The target was an ATP-cone domain-containing protein from Candidatus Saccharibacteria.

Target sequence (residues cited without a prefix): MRRVKRPKQIEFSEEQLREDLRREARVLNIHQGAADLIAGEVAIKLEKWLEDKPTITQSDLDRRIVMEVKKYNKDLAFILGERNKLI

Starting antibody Fv (heavy chain H: and light chain L:, each numbered sequentially): VH: EVQLLESGGGLVQPGGSLRLSCAASGFTFSSAEMSWVRQAPGKGLEWVSSISKSGSNTYYADSVKGRFTISRDNSKNTLYLQMNSLRAEDTAVYYCARLTDYDPRDYRQSGVWGQGTTVTVSS VL: QAVLTQPASLSASPGASASLTCTLRSGISVGNYVIYWYQQKPGSPPQYLLRYYSDALKQQGSGVPSRFSGSKDASANAGILLISGLQSEDEADYYCMIENDDGYVFGGGTKLTVL

Backbone model:
């Protein structure tokens, strides 16, 4: 594809990720401190992944977030992925 | 270079009040949750209170609820503990601490403790 | 019932290993918590050693030797601090800590003596 780089339509929000992970962690009885650590690690990886992306969709971002969360907690990633389907 | 420096301890009678201060330097204070932890003579560590980075959320141990108030001034990089209705069992060294750090970009500041300030509650 | 239970004392020889336990009370599971470890020498404030949630999510404190490591024993419902290659300067009090929904909780501490 030879298109000019375009502004991103969807911005990654670490605060929103942290809120989402805290919510799903409560459902799974995972303490909020663990959710916060995962959010921080995932945020760093997402920011790196996004540095050279020309355009992403919300679906691309959501899939990548779930993939990164899965590296730390599979159950948390699963319930987060199921929540995303309700949109 | 990360430093926490407590002050305001002293001798006080039961029922009295003290205000502790903790001056922070060497890290971005406004991005850190801060805590007070105390240690009675010859005893272990006891968490007292914590405050979120913005100051909007405060948390207290049951033993101090209603008597102690944690606060912060991010423009002065200072943490406070207002202690009212002091009891003999509040006698301890009080440490200012950054107990947790949930941002990996800032990890070298996690686990920082001050030297402590001594509060003695005695008639 | 205490939320976190640590043995009051432990002794080990120089060069050996010490395994310090931090047992959570019934009703909560060690797998759901980040376990923090602190060292305190007489007359000094505590110093952060490390935290452990899982092998994928753990952190060594700045300047803390790699001979200090964390783990969990799920069957014992316990966090573990392992100190290998014990040195005389490792003689200290060791505290575990967790964050629960209402704040932080410390264990009672273990006095490690290196003979």
């Amino acid at each position: 594809m030879r298109r000019v780089k375009r502004p991103k339509q969807i911005e990654f929000s670490e605060e929103q990720l942290r809120e989402d992970l805290r919510r799903e962690a409560r459902v799974l009885n995972i303490h909020q401190g663990a959710a916060d650590l995962i959010a921080g690690e995932v945020a760093i990886k997402l920011e790196k992944w996004l540095e050279d992306k020309p355009t992403i969709t919300q679906s691309d971002l959501d899939r990548r977030i779930v993939m990164e969360v899965k590296k730390y907690n599979k159950d948390l990633a699963f319930i987060l992925g199921e929540r995303n389907k309700l949109i | 270079e990360v430093q926490l420096l407590e002050s305001g301890g002293g001798l006080v009678q039961p029922g009295g009040s003290l205000r502790l201060s903790c001056a922070a330097s060497g890290f971005t204070f406004s991005s850190a949750e801060m805590s007070w932890v105390r240690q009675a003579p010859g005893k272990g560590l006891e968490w007292v209170s914590s405050i979120s980075k913005s100051g909007s959320n405060t948390y207290y141990a049951d033993s101090v609820k209603g008597r102690f108030t944690i606060s912060r001034d991010n423009s002065k990089n200072t943490l406070y503990l207002q202690m009212n209705s002091l009891r003999a069992e509040d006698t301890a060294v009080y440490y200012c601490a950054r107990l947790t750090d949930y941002d990996p970009r800032d990890y070298r500041q996690s686990g920082v403790w001050g030297q402590g300030t001594t509060v003695t509650v005695s008639s | 019932q205490a939320v976190l239970t640590q043995p009051a004392s432990l002794s080990a020889s120089p060069g050996a290993s010490a395994s310090l336990t931090c047992t959570l009370r019934s009703g909560i599971s060690v797998g759901n918590y980040v376990i923090y470890w602190y060292q305190q020498k007489p007359g000094s404030p505590p110093q952060y050693l490390l935290r452990y949630y899982s092998d994928a999510l753990k952190q060594q404190g700045s300047g803390v030797p790699s001979r200090f490591s964390g783990s969990k024993d799920a069957s014992a419902n316990a966090g573990i601090l392992l100190i290998s290659g014990l040195q005389s300067e490792d003689e200290a009090d060791y505290y575990c800590m967790i964050e629960n929904d209402d704040g932080y909780v410390f264990g009672g501490g273990t006095k490690l003596t290196v003979l």

All structures and changes in binding described here were computed by a predictive model rather than measured.

## Round 1: H:102 and H:104

Substituting Y to E at position H:102 and P to R at position H:104, both in CDR-H3, made predicted binding much poorer. H:Y102 had rested against target G33, D36 and L37, and H:P104 against G40, E41 and I44. The variant could not be placed reliably. Repulsion between glutamate and D36 may have contributed, but the two effects were inseparable. The starting design remained the parent sequence.

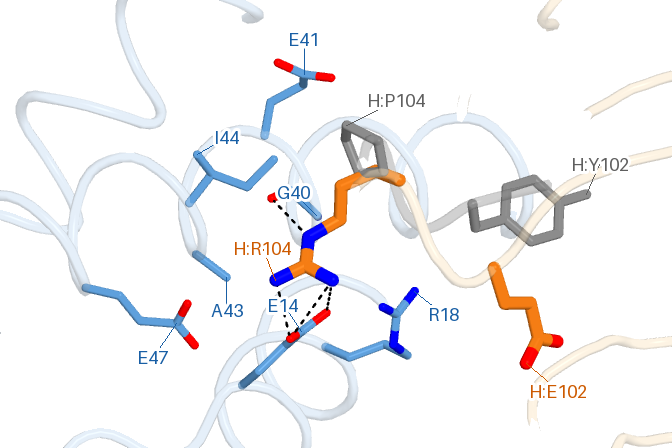
Y to E at H:102 and P to R at H:104 near target R18, G40, E41 and I44, with old side chains gray, new ones orange and target residues blue. These views use one predicted model apiece and draw its polar contacts as dashes; a bond that most other predictions lack is treated as absent in the text.

## Round 2: L:32

N to Q at position L:32, in CDR-L1, was evaluated, and the prediction was neutral. The longer amide preserved the hydrogen bonds to the backbones of target N29 and H31, giving up only the contact with I30. It was not adopted.

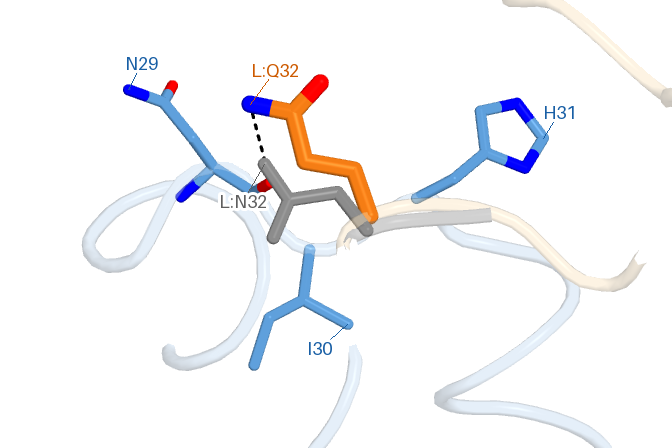
N to Q at L:32, beside target N29, I30 and H31.

## Round 3: H:101 and L:34

D to E at position H:101, with V to Q at position L:34, seemed to hurt predicted binding severely. H:D101 had only grazed target L37, whereas L:V34 in CDR-L1 had sat against A34 and L37. No dependable complex emerged, possibly because a longer, polar side chain did not suit that nonpolar patch. Both substitutions were discarded.

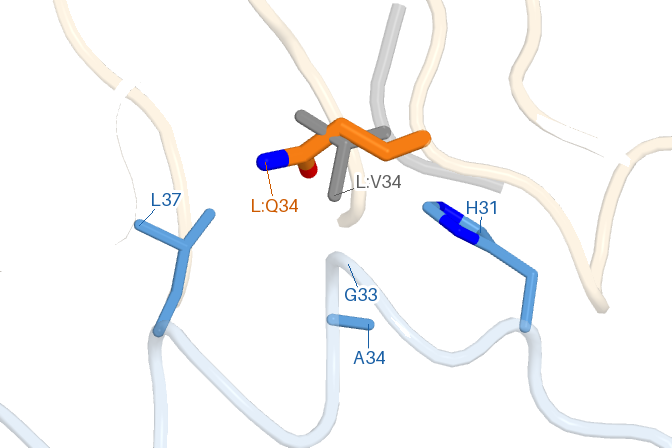
V to Q at L:34, near target A34 and L37.

## Round 4: H:104 and L:99

With P to S at position H:104 and E to D at position L:99, binding was expected to be comparable. Serine lost the proline's contacts with target G40, E41 and I44, suggesting that these were dispensable here. In CDR-L3, aspartate still lay against H31 and bonded to it through its own backbone. The parent sequence was unchanged.

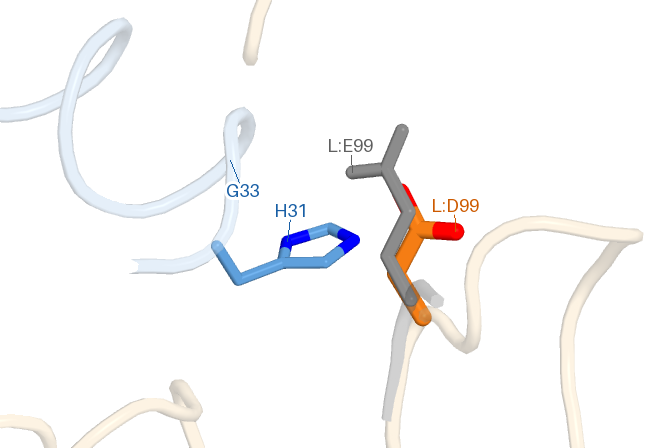
E to D at L:99, with target H31 and G33.

## Round 5: H:102

The prediction for Y to K at position H:102 was favorable. Lysine covered target G33, D36 and L37 as tyrosine had, and its backbone gained a hydrogen bond to R18. Its long aliphatic stem probably replaced the ring's packing while bringing a positive charge near D36. This variant became the parent sequence.

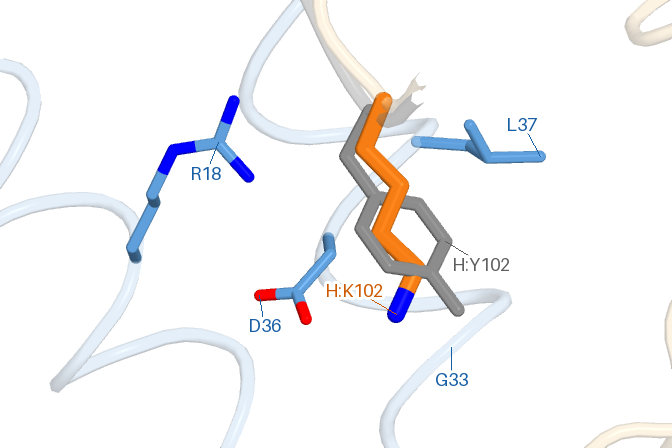
Y to K at H:102, among target R18, G33, D36 and L37.

## Round 6: L:51

R to K at position L:51 appeared neutral for modelled binding. Both versions of this framework residue leaned on target L37, presumably through the hydrocarbon portion common to the two side chains. Arginine was retained.

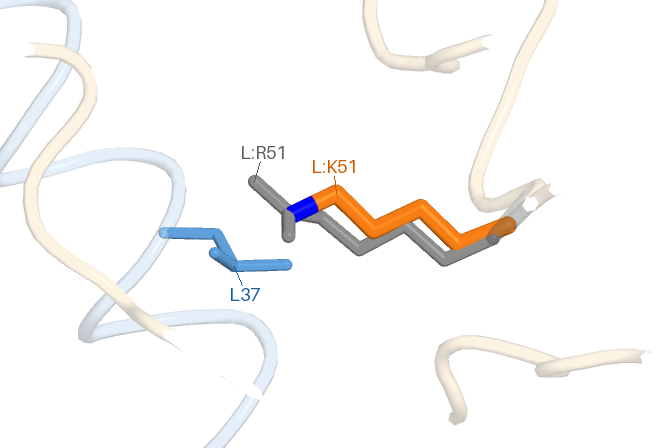
R to K at L:51, next to target L37.

## Round 7: L:34

When V to D was introduced at position L:34, predicted binding became far poorer. Valine had fitted against target A34 and L37, and the variant yielded no trustworthy arrangement. Burying a carboxylate there would probably strip it of water without supplying a polar partner. The substitution was dropped.

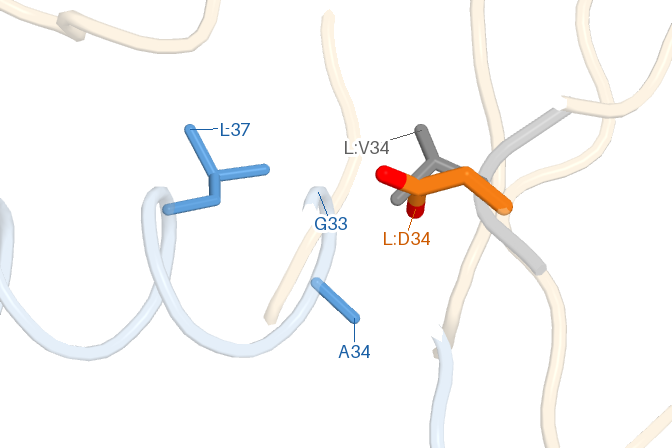
V to D at L:34, near target G33, A34 and L37.

## Round 8: L:33 and L:53

Y to F at position L:33 and Y to H at position L:53 were assessed together, and the prediction was strongly unfavorable. L:Y33 had contacted target H31, while L:Y53 in CDR-L2 had lain against A34 and hydrogen-bonded to N73. The shorter histidine may have failed to reach N73, but the complex was too uncertain to tell, and neither change was tested alone. Both tyrosines stayed.

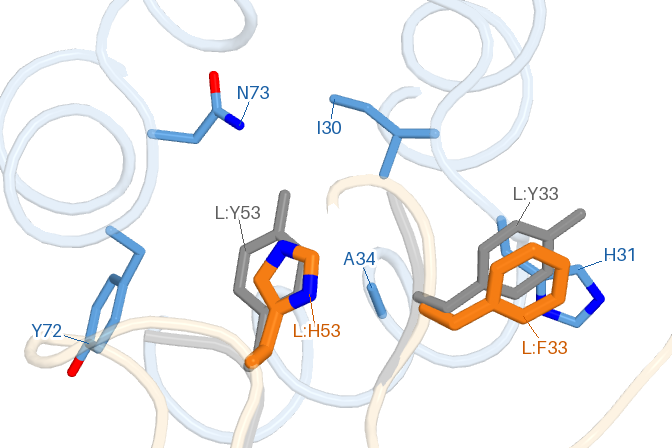
Y to F at L:33 and Y to H at L:53, with target H31, A34 and N73.

## Round 9: L:34 and L:57

V to I at position L:34, paired with L to V at position L:57, appeared to weaken computed binding greatly. L:V34 had met target A34 and L37, and L:L57 in CDR-L2 had touched L37, I38, E41 and Y72. No reliable placement was found. Since both replacements were hydrophobic, shape probably mattered as well as polarity. Neither was kept.

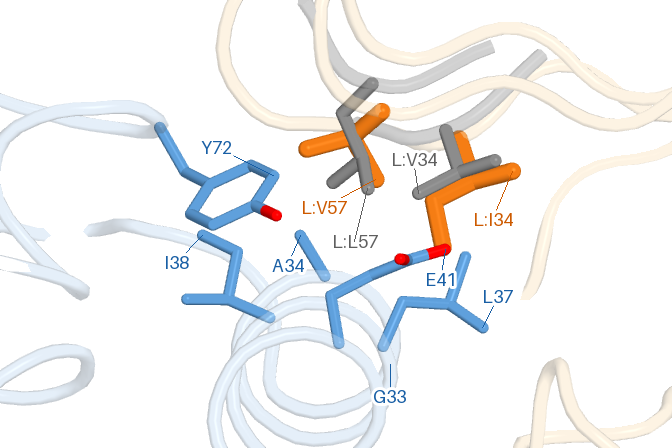
V to I at L:34 and L to V at L:57, near target A34, L37, I38 and Y72.

## Round 10: H:100 and L:100

With T to V at position H:100 and N to F at position L:100, binding was predicted to be better. H:100, in CDR-H3, had no stable target contact before or after. In CDR-L3, L:100 exchanged a backbone hydrogen bond to target H31 for a glancing touch, and L:E99 lost its hold on H31. These contacts did not explain the gain, and neither substitution could be credited alone. Both entered the parent sequence.

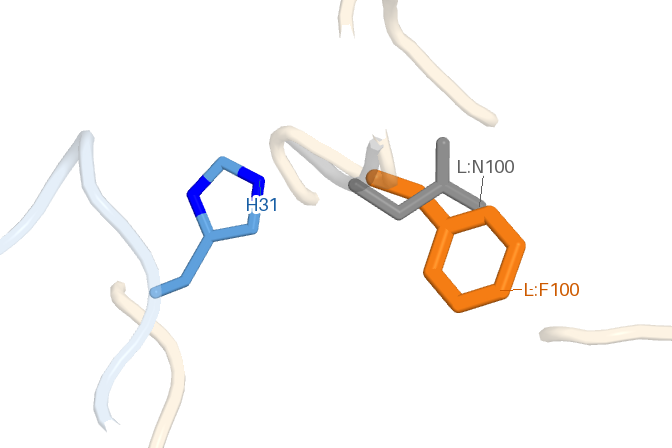
N to F at L:100, beside target H31.

## Round 11: H:101

D to N at position H:101 also received a favorable prediction. Neither residue engaged the target consistently, so the effect was presumably indirect. Removing a negative charge may have eased the approach to an acidic helix, or altered how CDR-H3 presented H:K102. The substitution was carried forward.

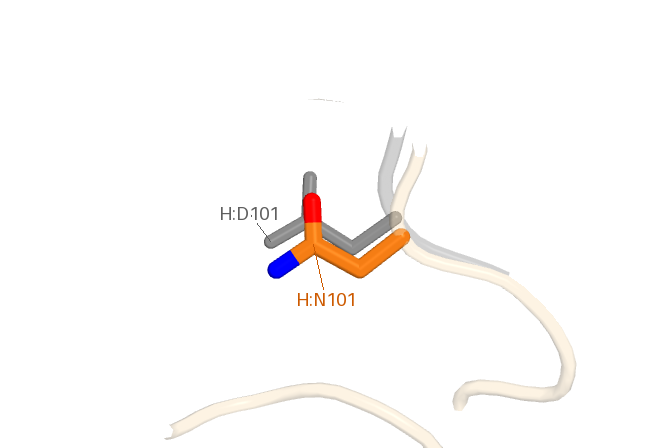
D to N at H:101, with no target residue close enough to be drawn.

## Round 12: L:36 and L:100

Y to N at position L:36, with F to L at position L:100, seemed very damaging to predicted binding. L:36 lost a marginal contact with target L37, while the backbone of L:L100 and the neighboring L:D101 each gained a hydrogen bond to H31. The contacts offered little explanation, although either aromatic ring might have supported the antibody's own loops. The pair was set aside.

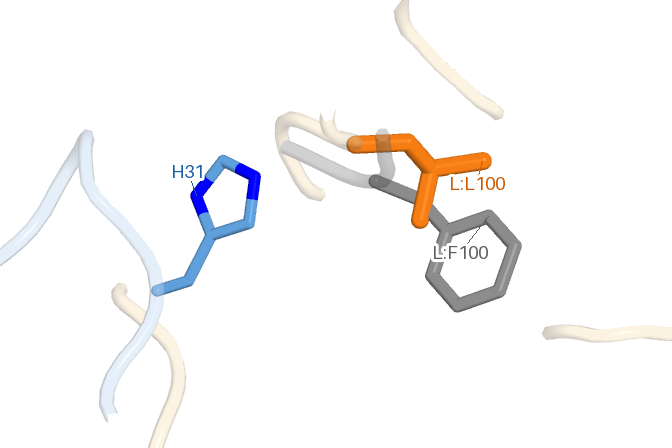
F to L at L:100, next to target H31.

## Round 13: H:102

On reverting K to Y at position H:102, binding was expected to be poorer. In the parent sequence, lysine by now formed a salt bridge with target D36, besides resting on D36 and L37. Tyrosine covered both residues and G33 but could not pair charges, which plausibly contributed to the decline. Lysine was kept.

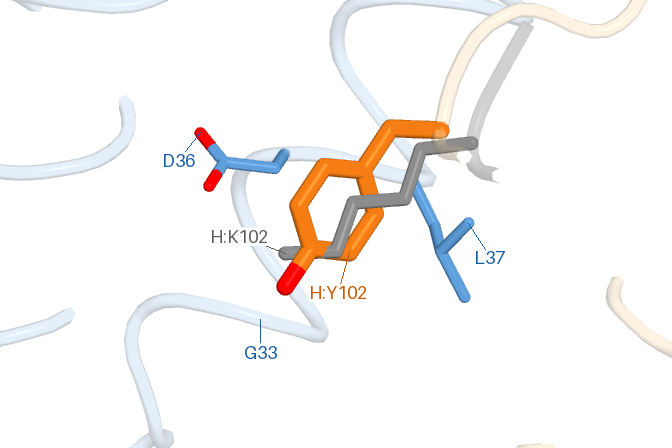
K to Y at H:102, with target G33, D36 and L37.

## Round 14: L:34 and L:99

V to A at position L:34 and E to M at position L:99 were evaluated jointly, with a highly unfavorable prediction. Alanine lost target A34 and scarcely reached L37. Methionine settled against G33, without the packing and backbone hydrogen bond that glutamate had offered H31. Either loss could have mattered, and the parent sequence stood.

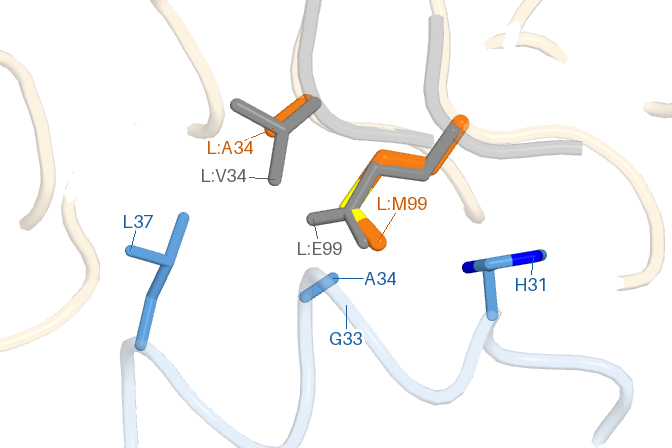
V to A at L:34 and E to M at L:99, among target H31, G33, A34 and L37.

## Round 15: H:102

K to H at position H:102 seemed to leave modelled binding about the same. Histidine contacted target G33, D36 and L37 without lysine's salt bridge, so that bridge was apparently not essential. Tyrosine had made the same contacts yet fared worse, a difference the contacts left unexplained. Lysine remained in place.

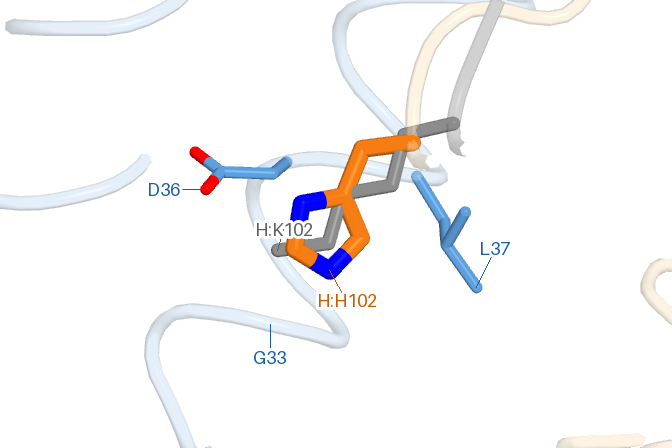
K to H at H:102, beside target G33, D36 and L37.

## Round 16: L:34

With V to I at position L:34 made alone, predicted binding was poorer. Isoleucine still met target A34 and L37, but H:K102 lost both its packing and its salt bridge with D36. The extra carbon may have nudged the helix away from the heavy chain. Valine was retained.

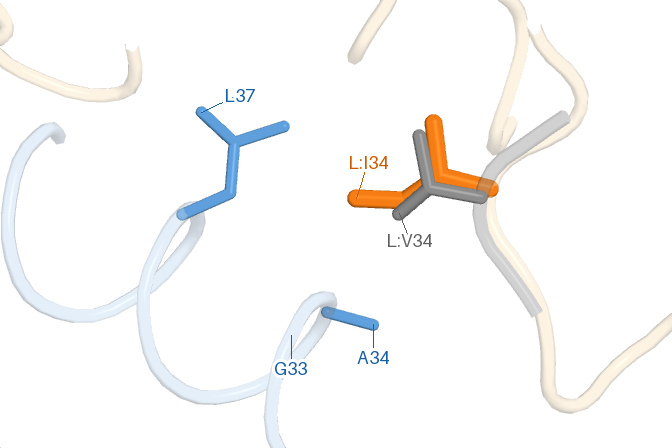
V to I at L:34, near target G33, A34 and L37.

## Round 17: L:99

For E to Y at position L:99, the computed effect was strongly unfavorable. Glutamate had lain against target H31 and bonded to it through the backbone, whereas the variant gave no credible complex. A bulky ring may have crowded this site. The substitution was rejected.

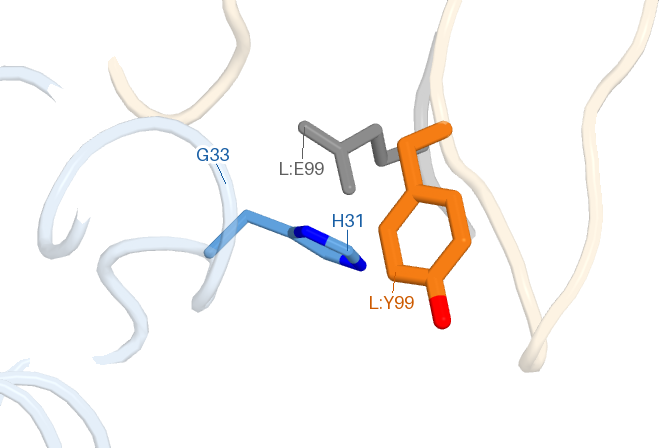
E to Y at L:99, with target H31 and G33.

## Round 18: L:99

E to N at position L:99 appeared to reduce predicted binding. Asparagine stayed against target H31 but lost the backbone hydrogen bond. Because the similarly sized aspartate had preserved that bond in round 4, albeit in another background, charge may have mattered more than length in positioning the loop. Glutamate was kept.

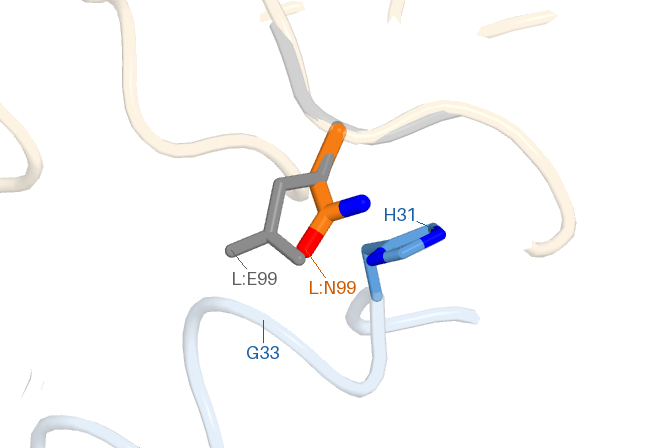
E to N at L:99, beside target H31 and G33.

## The resulting design

The best design arose in round 11, and its predicted binding was far better than that of the starting antibody. It carried T to V at position H:100, D to N at position H:101, Y to K at position H:102 and N to F at position L:100.

Final sequence: VH: EVQLLESGGGLVQPGGSLRLSCAASGFTFSSAEMSWVRQAPGKGLEWVSSISKSGSNTYYADSVKGRFTISRDNSKNTLYLQMNSLRAEDTAVYYCARLVNKDPRDYRQSGVWGQGTTVTVSS VL: QAVLTQPASLSASPGASASLTCTLRSGISVGNYVIYWYQQKPGSPPQYLLRYYSDALKQQGSGVPSRFSGSKDASANAGILLISGLQSEDEADYYCMIEFDDGYVFGGGTKLTVL

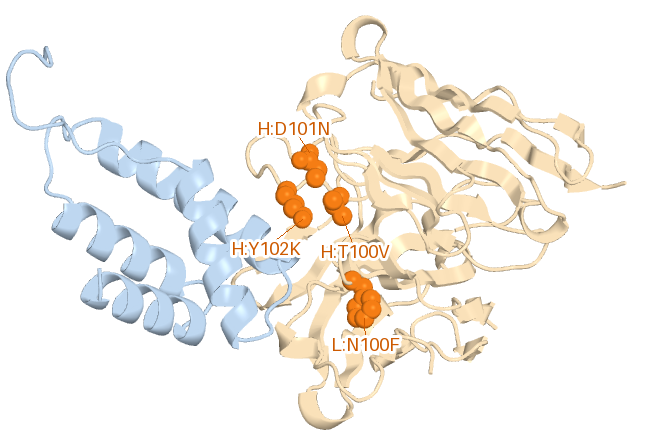
The whole final complex, with the target pale blue, the binder pale orange and the side chains that differ from the start as orange spheres.

Overall, the predictions favored a close nonpolar fit around target A34 and L37. Valine suited L:34, since every variant with a smaller, larger or more polar residue there did worse. L:Y53 and L:L57 extended this surface and, like L:Y33 at H31, seemed best conserved, although they were changed only in pairs. L:51 accepted either long basic residue. Along the target loop from N29 to H31, either amide served at L:32, while L:99 favored an acidic residue with its backbone bonded to H31.

In the heavy chain, the predictions preferred lysine or histidine to tyrosine at H:102, beside target D36, and asparagine to aspartate at H:101. H:V100 and L:F100 were favored as a pair despite little direct contact. H:R105 formed salt bridges with E14 and E47 but was never varied, and H:P104 appeared to tolerate serine. The predictions argued against charge or added bulk at L:34, uncharged replacements at L:99, glutamate at H:102 combined with arginine at H:104, and the joint removal of the aromatic rings at L:36 and L:100.